Researcher: The target is bacterial DNA polymerase subunit beta.

Target sequence: MSRTFRDLSEEEIKKYREALVKREKERKKAVERRFHKAWDLVRKMSKILHEKYHAKEVIVFGSMIDLSCFNEWSDIDIAIVGIPDDLYFKAVAEILSMSEDFDIDIVDVESCSESLKKVIMEKGIRI

Starting binder: NFRREFVEVLLRLPDGVDSPELKRIYRAYQAYRRARKNGASPEEVSDIKAELVKLFAQLMRQAQ

All structures and binding effects here are inferred by computation, not observed.

What do the binder mutations F6V, in helix 1, and D18E, in a loop, do?

Modeller: Predicted binding is reduced. Neither this variant nor the starting binder can be placed reliably on the target, so contacts cannot explain the difference.

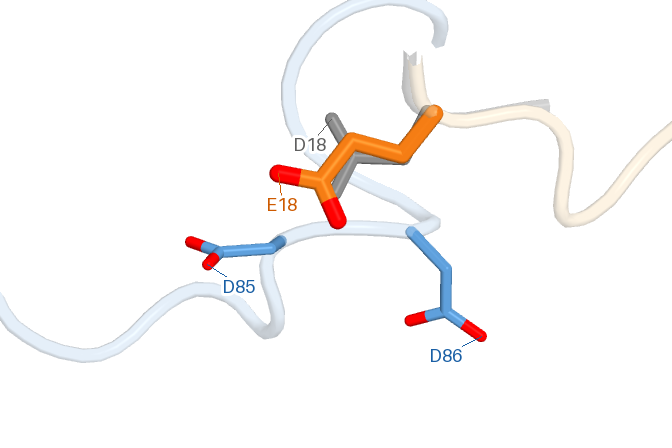
D18E near target D85 and D86, with the old side chain gray, the new one orange and target residues blue. Throughout, dashed lines are the polar contacts of just the one model drawn; a bond that most other predictions lack is treated as absent in the text.

Researcher: What about D15S in helix 1 with Q30R in helix 2?

Modeller: This variant comes out ahead in the prediction and becomes the parent sequence. It has a defined pose, in which R30 forms a salt bridge with target D105 and S15 grazes target K90. The new charge pair may anchor helix 2, though neither mutation is tested alone.

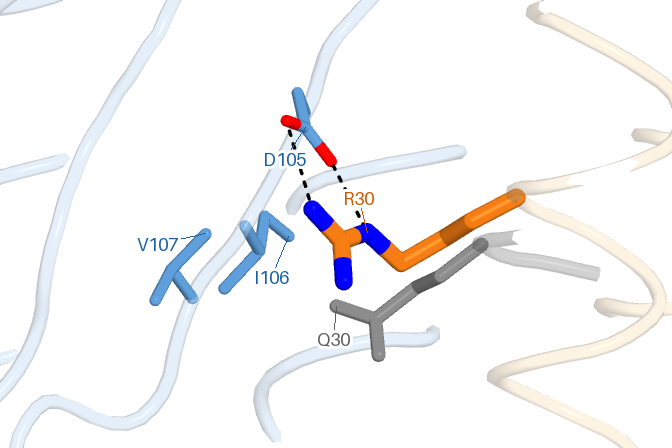
Q30R with target D105, I106 and V107.

Researcher: And L22F, in helix 2?

Modeller: It is predicted to bind much more weakly. L22 rests against target F89, and with phenylalanine the binder has no reliable placement. Both side chains are hydrophobic, so the larger, rigid ring probably fits badly.

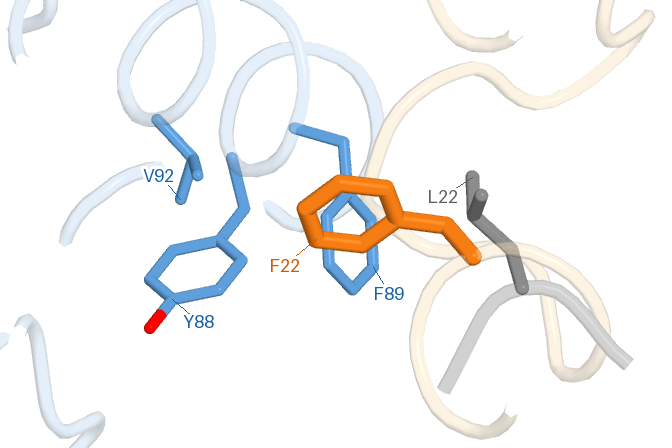
L22F laid onto the parent's pose, with target Y88, F89 and V92.

Researcher: How does V7Y in helix 1 fare with Y26N in helix 2?

Modeller: Predicted binding is greatly reduced, and the pose becomes uncertain. V7 lies against target A93 and L96, while Y26 contacts target F89 and V92 and hydrogen-bonds to the backbone of I106. Tyrosine may crowd the first site, and asparagine may be too short and polar for the second.

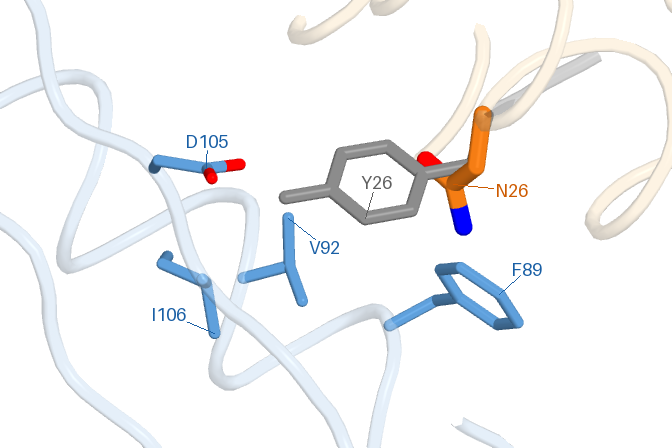
Y26N laid onto the parent's pose, with target F89, V92, D105 and I106.

Researcher: What about L11I in helix 1 with Y26W?

Modeller: That is a poorer predicted binder, with no clear pose. L11 sits against target A93, where isoleucine's branching could alter the fit. Tryptophan stays aromatic but lacks the hydroxyl that probably links Y26 to the target's I106 backbone.

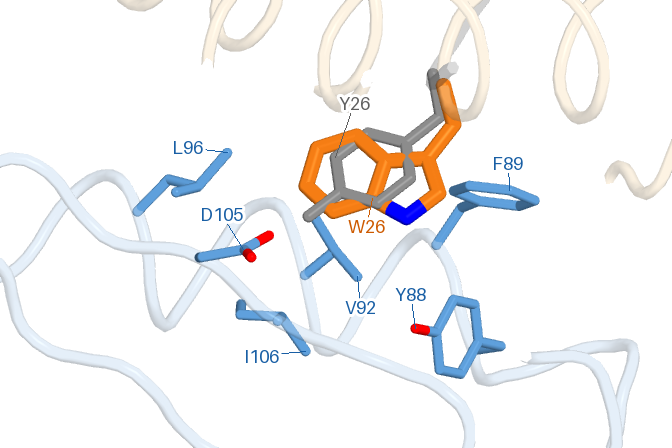
Y26W among target residues including F89, V92 and I106.

Researcher: And K37S in helix 2 with D47R in helix 3?

Modeller: The pair comes out behind in the prediction, its placement unresolved. K37 forms a salt bridge with target D75 and a hydrogen bond to the target's W73 backbone, and serine lacks its charge and reach. D47 has no consistent target contact, though its mutation could also contribute.

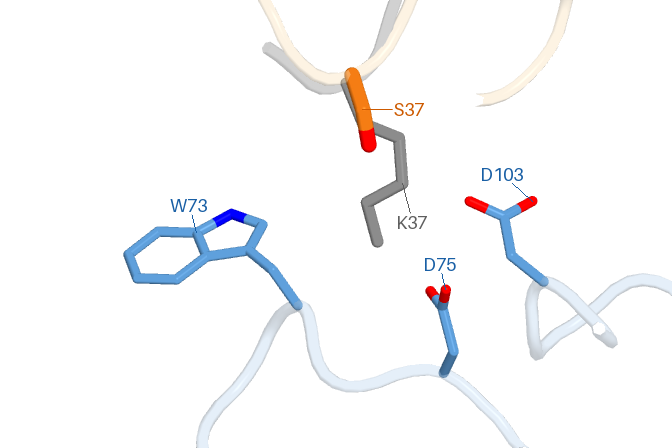
K37S with target W73, D75 and D103.

Researcher: What does L10Q do in helix 1?

Modeller: Predicted binding is sharply reduced. L10 covers target F89 and A93, and the variant finds no dependable pose. Burying a polar amide against this nonpolar patch is probably costly.

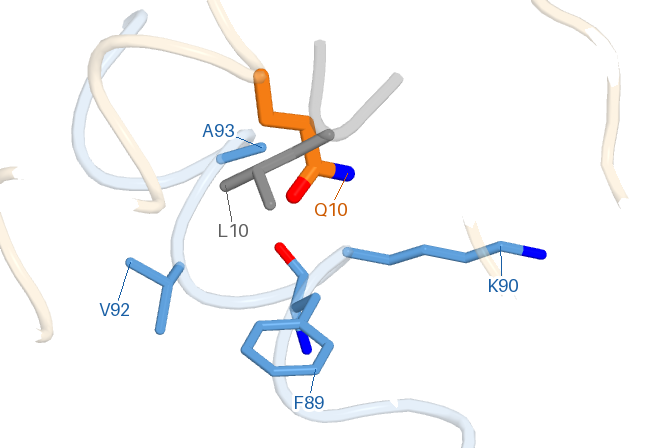
L10Q with target F89, K90, V92 and A93.

Researcher: And R4V, near the start of that helix?

Modeller: It is predicted to bind more weakly. R4 forms a salt bridge with target E100, which valine cannot do. The pose becomes uncertain, suggesting that this charge pair helps position the helix.

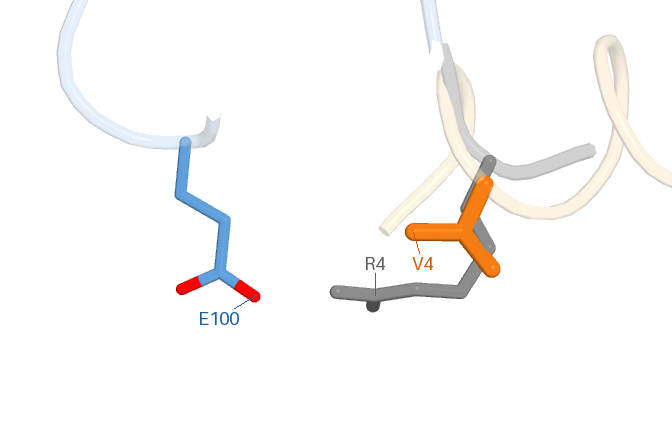
R4V with target E100.

Researcher: How about G16L in helix 1 with R33A in helix 2?

Modeller: This variant falls far behind in the prediction and has no settled pose. R33 makes salt bridges with target D75 and D105, which alanine cannot replace. G16 just brushes target D86, where leucine might not fit. Either mutation could be responsible.

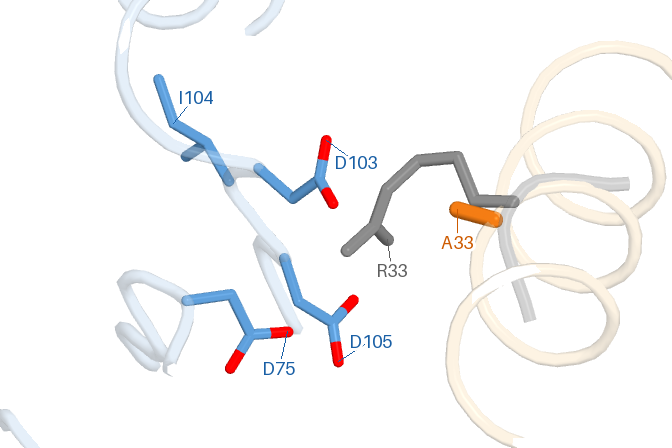
R33A with target D75, D103, I104 and D105.

Researcher: What happens with F6W and S15G, both in helix 1?

Modeller: They give a much poorer predicted binder that cannot be placed reliably. F6 leans on target L96, and S15 only skims target K90. Tryptophan may be too bulky, while flexible glycine may loosen the helix.

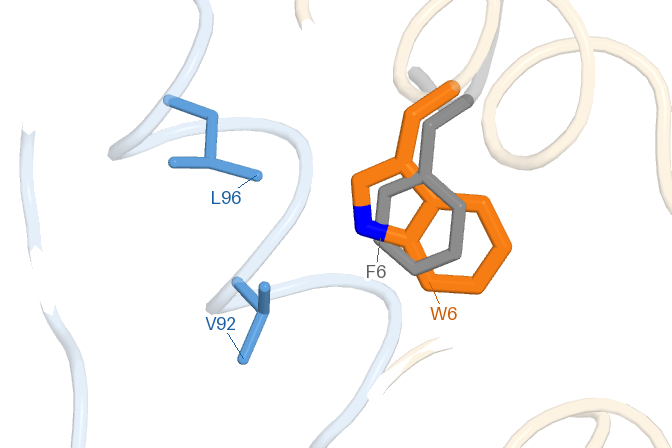
F6W with target V92 and L96.

Researcher: And K23E with R33H, both in helix 2?

Modeller: Predicted binding is reduced, with the pose left unclear. K23 lies against target F89, probably through its hydrocarbon stem, which is shorter in glutamate. Histidine, shorter than arginine and mostly neutral, is unlikely to keep R33's salt bridges to target D75 and D105.

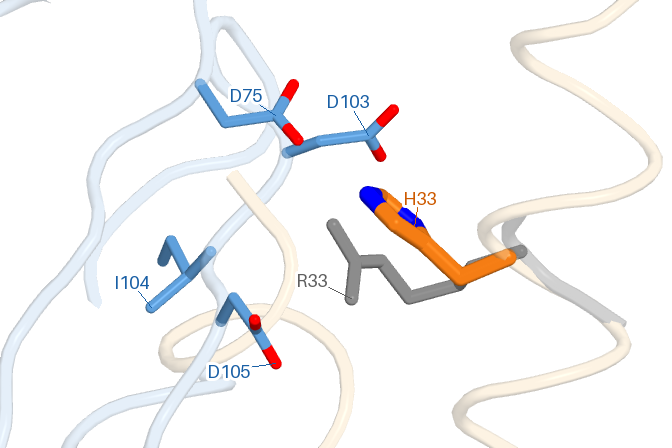
R33H laid onto the parent's pose, with target D75, D103, I104 and D105.

Researcher: What about Y29L in helix 2?

Modeller: It comes out behind in the prediction. Y29 makes only glancing contact with target L96, yet the variant loses its defined pose. The contacts do not explain this well.

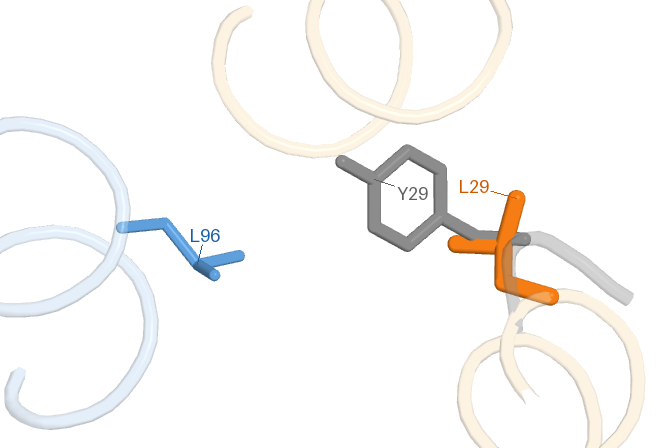
Y29L with target L96.

Researcher: How does R3Y in helix 1 do with L22H?

Modeller: The variant is predicted to bind far more weakly, with no convincing placement. R3 rests on target L96 and hydrogen-bonds to the target backbone at S99 and F102, an arrangement tyrosine is unlikely to reproduce. Histidine also puts a polar ring where L22 meets target F89.

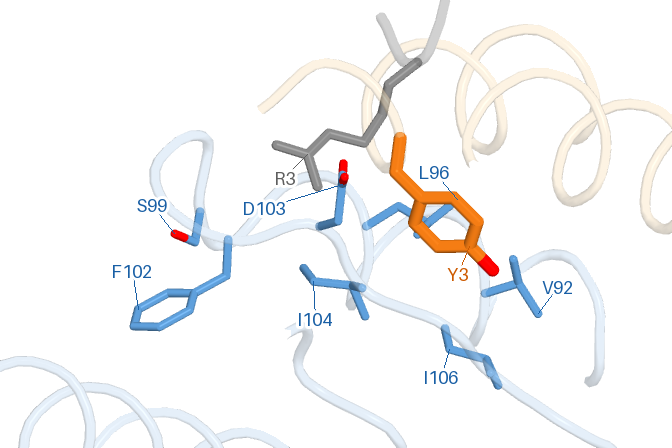
R3Y laid onto the parent's pose, with target residues including L96, S99 and F102.

Researcher: And L22V with R30N?

Modeller: Predicted binding is greatly reduced, and no clear pose emerges. Valine may not reach target F89 as leucine does, and neutral asparagine cannot form R30's salt bridge with target D105. Their effects cannot be separated here.

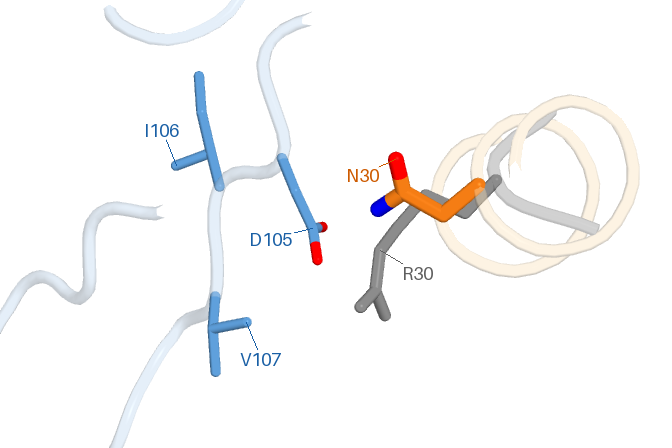
R30N with target D105, I106 and V107.

Researcher: What about P14S in helix 1 with S19F in helix 2?

Modeller: Predicted binding is greatly improved, and both join D15S and Q30R in the parent sequence. Neither old residue has a lasting target contact. Now F19 lies against target D85, Y88 and F89, and S14 lightly touches target K90. The binder's D18 also loses its contact with the like-charged target D85. Added aromatic packing, less repulsion and removing proline from a helix could all help, so neither mutation gets sole credit.

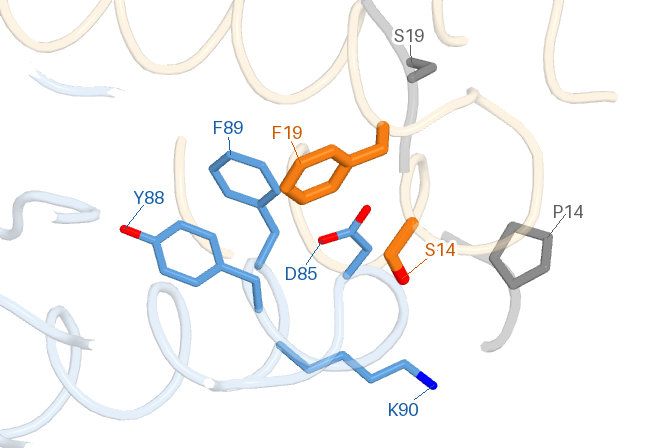
S19F and P14S with target D85, Y88, F89 and K90.

Researcher: What do F6H and F19Y do together?

Modeller: They make a much poorer predicted binder than the new parent sequence, with an uncertain pose. F6 contacts target L96, and F19 contacts target D85, Y88 and F89. Each replacement keeps a ring but adds polarity, which may be unwelcome on these largely nonpolar surfaces.

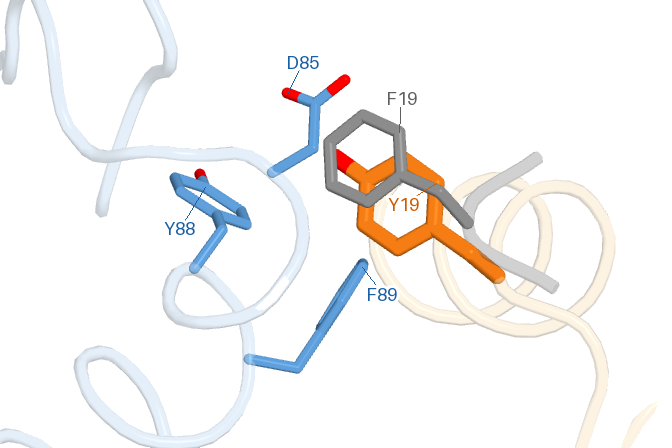
F19Y with target D85, Y88 and F89.

Researcher: And V7A, in helix 1?

Modeller: It is predicted to bind more tightly and is kept. A7 retains valine's contacts with target A93 and L96 and adds target S97. A smaller side chain that favors helices may let helix 1 sit closer, consistent with the loss when V7Y accompanies Y26N.

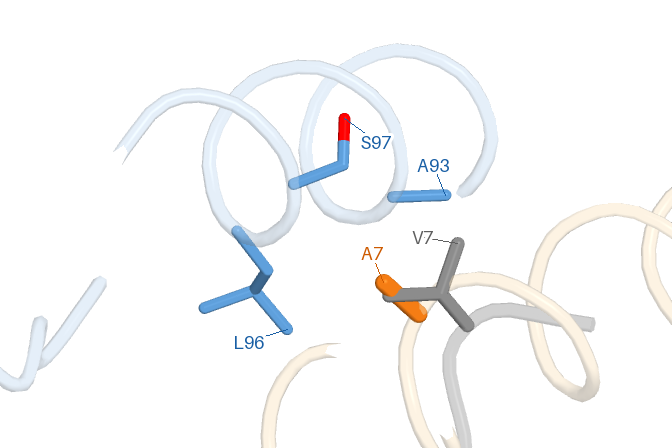
V7A with target A93, L96 and S97.

Researcher: Which design is best overall?

Modeller: The one carrying V7A, P14S, D15S, S19F and Q30R. It is a far better predicted binder than the start, with a confidently modelled interface.

Final sequence: NFRREFAEVLLRLSSGVDFPELKRIYRAYRAYRRARKNGASPEEVSDIKAELVKLFAQLMRQAQ

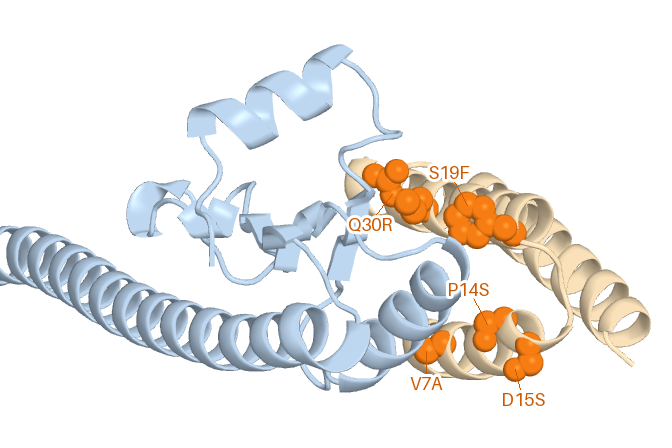
The final complex, with the target pale blue, the binder pale orange and side chains that differ from the start as orange spheres.

Researcher: What does this target want from a binder?

Modeller: The predictions favor nonpolar packing along the target helix bearing F89, V92, A93 and L96. The binder's helix 1 supplies F6, a small A7, L10 and L11. Its helix 2 supplies F19, L22, the stem of K23 and Y26, which also hydrogen-bonds to the target's I106 backbone.

Around that core, they favor long, positively charged binder side chains: R4 for target E100, and R30, R33 and K37 for the target's acidic patch of D75, D103 and D105. The binder's R3 adds hydrogen bonds to the target backbone, and its small S14 rests against target K90.

Single mutations argue against polar glutamine at binder position 10, bulky phenylalanine at 22, valine at 4 and leucine at 29. Paired mutations suggest, less firmly, avoiding bulk at 7, more polar rings at 6 and 19, and replacement of Y26 or the other basic residues at the interface.